Designing a nanobody against a Paracoccaceae response regulator

Target, a two-component response regulator or one domain of it: MTFSDLSVLHVEDEIIVAIETASVLADLGFGSVRVAHTLKSAESLVLAERFDVALLDVNLGNGERTIELGIALRERGTHVIFASGYNKCELGERLQSFDFIEKPLSRSDIEEVIHDILTARMSA

Starting nanobody: QVQLAESGGGLVQPGGSLRLSCSASGGNFENFLMGWYRQAPGKQRELVASIFLYSPSGTNYADSVKGRFTISRDNVEKRVYLEMNNLKPEDTAVYYCNAVDLRDDYWGQGTQVTVSS

The binder starts against the target's C-terminal helix, from Glu111 to Met122, and the neighbouring N-terminus. Its CDR3 reaches a hydrophobic pocket around target Phe3, Leu6 and His79, bordered by Asp5 and Asp52. Numbering runs sequentially along each chain, without an antibody scheme. All structures and binding effects here are computed, not measured. The starting design is the initial lead, and each question substitutes binder residues and names the target residues they touch.

Q: Phe52 rests on His115 and Leu118, while Arg103 forms salt bridges with Asp5 and Asp52. Will F52S with R103Y let the binder engage more strongly?

A: No, far less strongly, by prediction. No reliable pose emerges, but losing an aromatic contact and a complementary charge could both hurt.

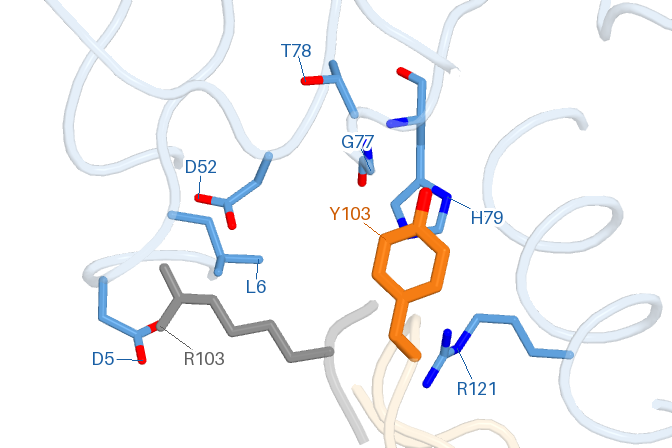
R103Y overlaid on the earlier pose near target Asp5 and Asp52, with the old side chain gray, the new one orange and target residues blue. Throughout, dashed lines are the polar contacts of just the one model drawn; a bond that most other predictions lack is treated as absent in the text.

Q: Leu33 touches Leu118, Thr119 and Met122, Asp101's backbone bonds to Arg121, and Leu102 occupies the pocket. Is the L33A, D101N, L102F mutant likely to gain or lose affinity?

A: It is predicted to lose a great deal. Its placement is uncertain, so contacts cannot identify the cause.

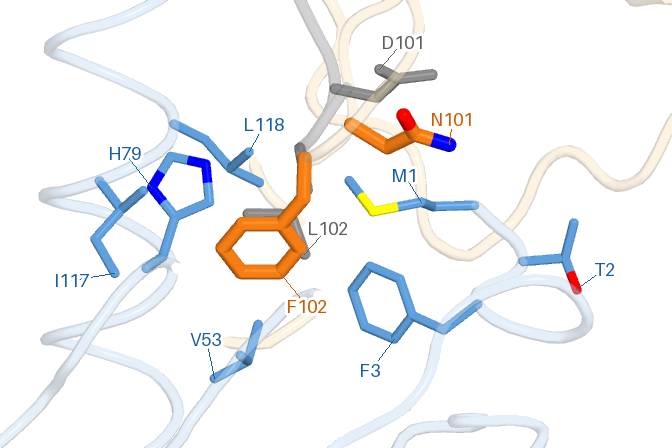
L102F and D101N near target Phe3, His79 and Leu118.

Q: Leu53 has no steady partner, and Gly58 grazes His115. Does L53S with G58T raise binding?

A: It doesn't; predicted binding falls sharply, with no dependable pose. Threonine may disfavor a loop shape that glycine allows.

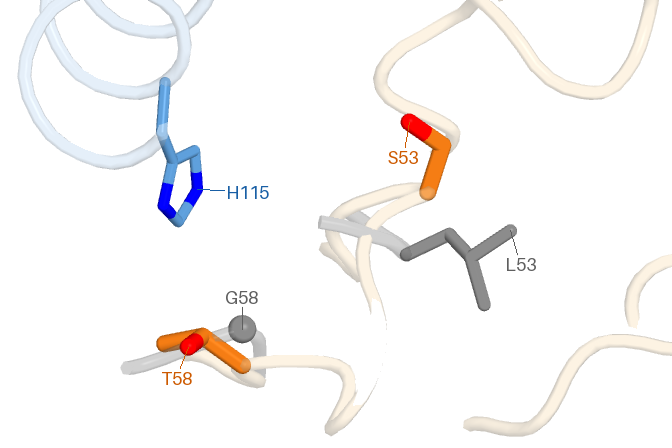
G58T and L53S overlaid on the earlier pose near target His115.

Q: Asn28 brushes Thr2, and Ser57 brushes Glu112 and His115. How does N28L with S57F change affinity?

A: It probably lowers it, the prediction says. The pose is unresolved, though greasy side chains may suit these polar edges poorly.

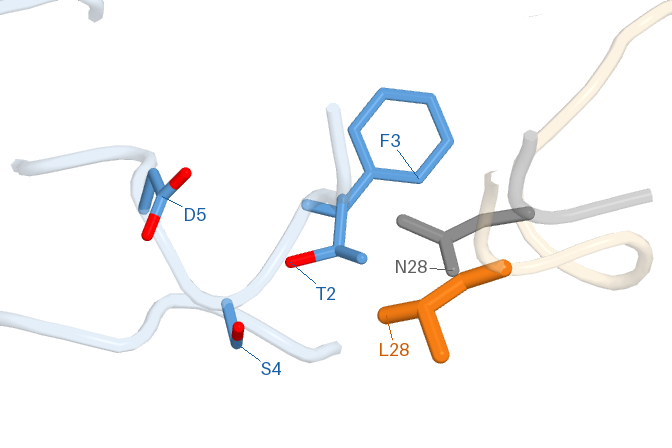
N28L beside target Thr2, Phe3, Ser4 and Asp5.

Q: Leu33 lies against Leu118, Thr119 and Met122, which Asn98 only skims. Would the L33A, N98R mutant outcompete the current lead?

A: Yes, it is predicted to, and it becomes the lead. Arg98 hydrogen-bonds to the backbone of target Arg121 and Met122, while Ala33 hardly makes contact. Arginine plausibly caps the exposed carbonyls at the helix end, perhaps using room that alanine frees.

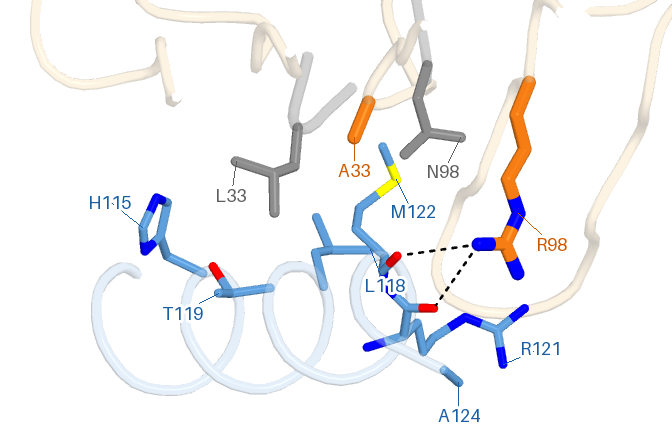
L33A and N98R near target Leu118, Arg121 and Met122.

Q: Gly35 grazes Met122, Tyr54 bonds to Met1's backbone, and Leu102 fills the pocket. Does the G35A, Y54V, L102Y mutant retain, exceed or fall short of the current lead's binding?

A: It falls far short in the prediction, without a credible pose. Burying tyrosine's hydroxyl in the pocket is one possible cost.

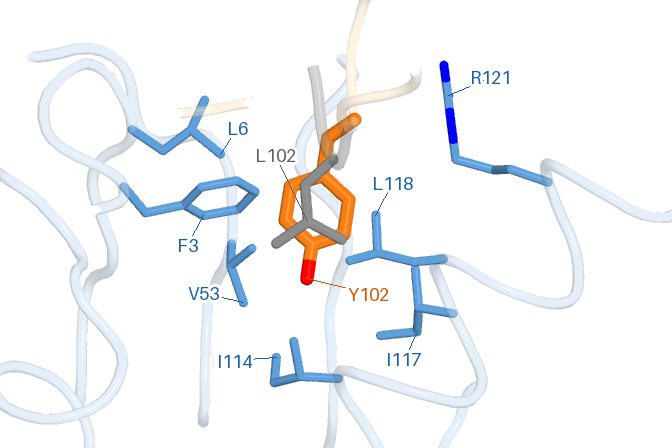
L102Y among target Phe3, Leu6, Ile114 and Ile117.

Q: Tyr54 leans on Met1, and Asp101's backbone bonds to Arg121. Will Y54L with D101N strengthen engagement?

A: Yes, modelled binding is stronger, and both substitutions are kept. Leu54 meets target Phe3 and Ile114, while Asn101 preserves the backbone bond. Trading a polar contact for hydrophobic packing may explain the gain, though D101N could contribute.

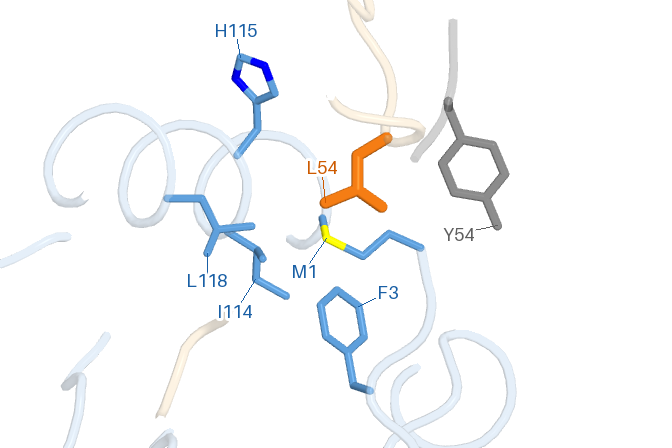
Y54L near target Met1, Phe3 and Ile114, with the old binder overlaid on the new pose.

Q: Glu30 pairs backbone to backbone with Thr2, and Leu102 contacts Leu6, Phe30, His79, Ile114, Ile117 and Leu118. Should the E30D, L102F mutant gain or lose affinity?

A: It is expected to lose affinity. Phe102 adds contact with target Phe3 and Val53, but Asp30 loses the backbone bond, and binder Asn31 leaves target Thr2. A looser hold on the N-terminus may be responsible.

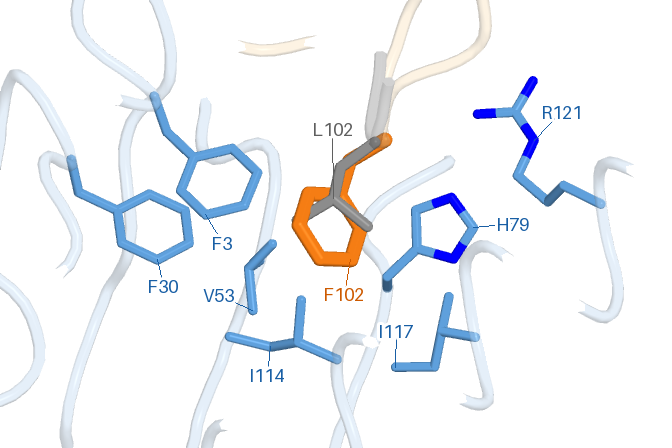
L102F among target Phe3, Val53, His79 and Ile117.

Q: Gly58 now has no steady partner, and Leu102 sits in the pocket, its backbone bonded to His79 and Arg121. Does G58T with L102F raise binding?

A: It doesn't; the predicted drop is large. Thr58 meets target His115, while Phe102 loses target Leu118 and the Arg121 bond. The added bulk may shift how the binder sits.

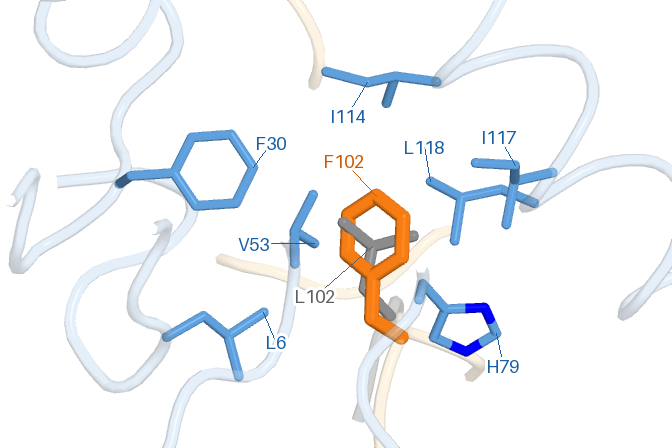
L102F among target Leu6, Val53, His79 and Ile114.

Q: Ala33 skims Met1 and Met122, and Ser55 skims Glu111. How does A33F with S55N change affinity?

A: Computed affinity falls steeply. Phe33 reaches target Leu118 and Met122, but Asn55 finds no partner, and binder Asn31 loses its bond to target Ser4. The ring may wedge the surfaces apart.

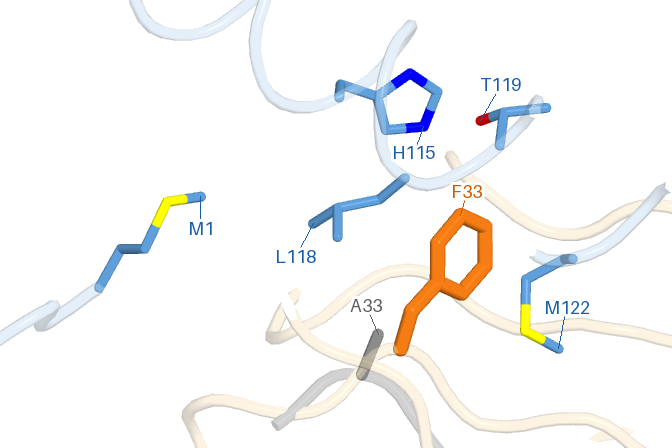
A33F near target Leu118, Thr119 and Met122.

Q: Phe32 brushes Met1, while Arg103 bonds to Asp5's backbone and pairs with Asp52. Would the F32I, R103K mutant outcompete the current lead?

A: No, it is predicted to lose heavily. The pose shifts, Ile32 makes no steady contact, and Lys103 keeps only target Leu6. Positive charge alone may not replace arginine's hydrogen-bonding geometry.

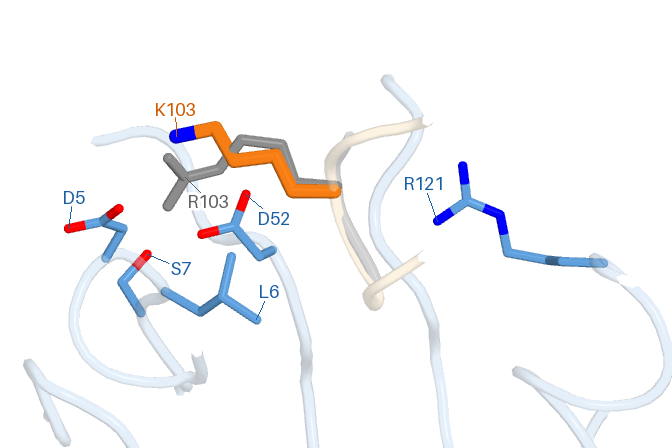
R103K near target Asp5, Leu6 and Asp52.

Q: Ser55 lightly touches Glu111, and Arg103 engages Asp5, Leu6 and Asp52. Does the S55W, R103I mutant retain, exceed or fall short of the current lead's binding?

A: Its predicted binding falls far short. Trp55 and Ile103 rest against target Glu111 and Asp52 respectively, and binder Leu102 loses some pocket packing. Hydrophobic groups probably make poor partners for these acids.

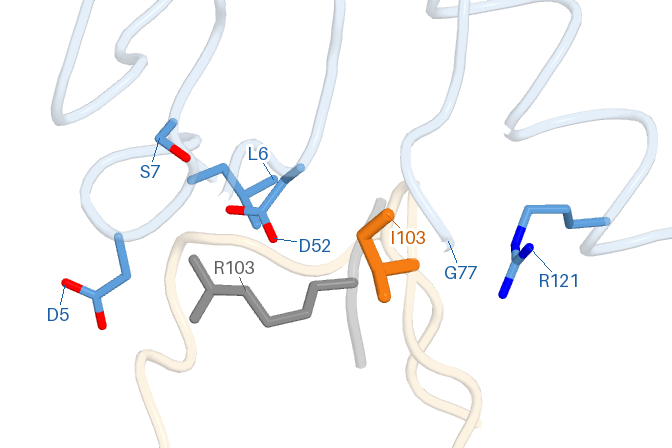
R103I near target Asp5, Leu6 and Asp52.

Q: Glu30 bonds to Thr2's backbone, Gly58 is free, and Leu102 holds the pocket. Will E30D, G58T and L102F together engage the target more strongly?

A: No, less strongly in the model. Thr58 grazes target His115 and Phe102 stays in the pocket, but binder Asp30 and Asn31 lose bonds to target Thr2 and Ser4. The N-terminal grip again appears to suffer.

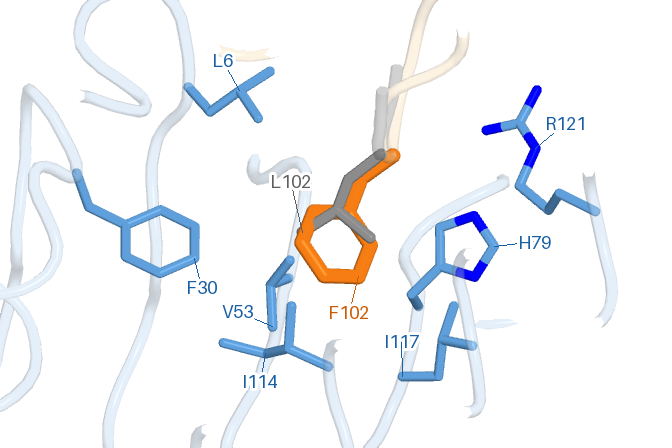
L102F among target Phe30, Val53, His79 and Ile117.

Q: Leu53 brushes Met1, Gly58 has no partner, and Leu102 lines the pocket. Is the L53S, G58T, L102F mutant likely to gain or lose affinity?

A: A loss is predicted. Ser53 packs against target Met1, Thr58 skims His115, and Phe102 makes broad pocket contact but drops the Arg121 bond. G58T is a suspect, since every mutant carrying it fares worse.

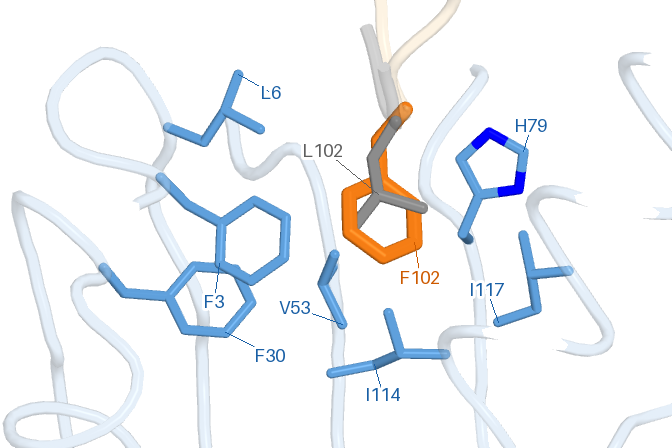
L102F among target Phe3, Leu6, Val53 and Ile114.

Q: Leu53 brushes Met1, Pro56 brushes His115, and Leu102 occupies the pocket. Does combining L53S, P56R and L102F raise binding?

A: It does, by prediction, and this becomes the current lead. Arg56 forms a salt bridge with target Glu112, Ser53 pairs with Met1's backbone, and Phe102 keeps the Arg121 bond. Relative to the previous mutant, the difference lies in gaining Arg56, keeping Gly58, or both. Whether Phe102 itself helps remains unclear.

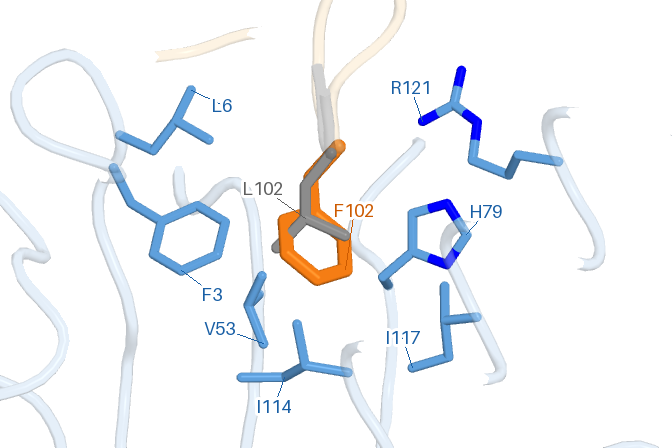
L102F among target Phe3, Leu6, His79 and Ile117.

Q: Asn31 bonds to Ser4 and Asp5, Ser55 bonds to Glu111, and Asp105 grazes Arg121. How does N31K with S55I and D105K change affinity?

A: It is expected to lower it greatly. The binder adopts a different pose, with Lys31 unpartnered, Ile55 on target Ser23 and Val24, and Lys105 paired with Asp13 and Glu14. Lost hydrogen bonds and added positive charge may together favor the move.

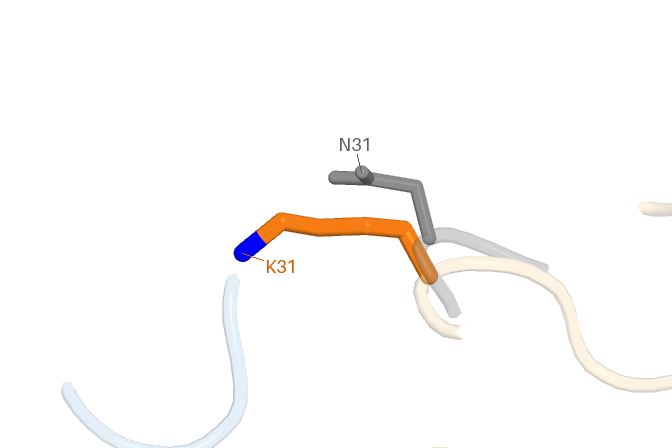
N31K with the old binder overlaid on the new pose, where no target residue is close enough to draw.

The best design carries L33A, L53S, Y54L, P56R, N98R, D101N and L102F. It is predicted to bind far better than the start, with a confidently modelled interface.

Final nanobody: QVQLAESGGGLVQPGGSLRLSCSASGGNFENFAMGWYRQAPGKQRELVASIFSLSRSGTNYADSVKGRFTISRDNVEKRVYLEMNNLKPEDTAVYYCRAVNFRDDYWGQGTQVTVSS

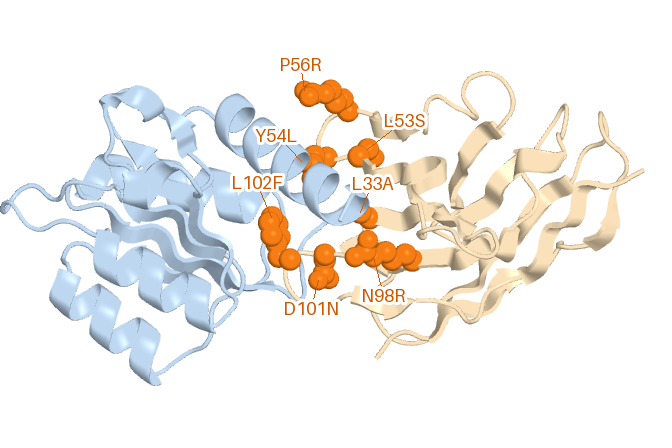
The final complex, with the target pale blue, the binder pale orange and substituted side chains as orange spheres.

The predictions favor hydrophobic packing surrounded by polar anchors, although no substitution is tested alone. The target's pocket takes leucine or phenylalanine at binder position 102, while binder Phe52 and Leu54 cover the adjoining helix. Around them, the favored binder residues are Arg98 for the helix-end backbone, Arg103 for Asp5 and Asp52, Arg56 for Glu112, and Glu30 and Asn31 for the N-terminus. They also favor small residues at binder positions 55 and 58, and alanine at 33 alongside Arg98. Replacing Arg103, Ser55 or Gly58, or putting tyrosine in the pocket, is best avoided, as each appears only in mutants predicted to bind more weakly.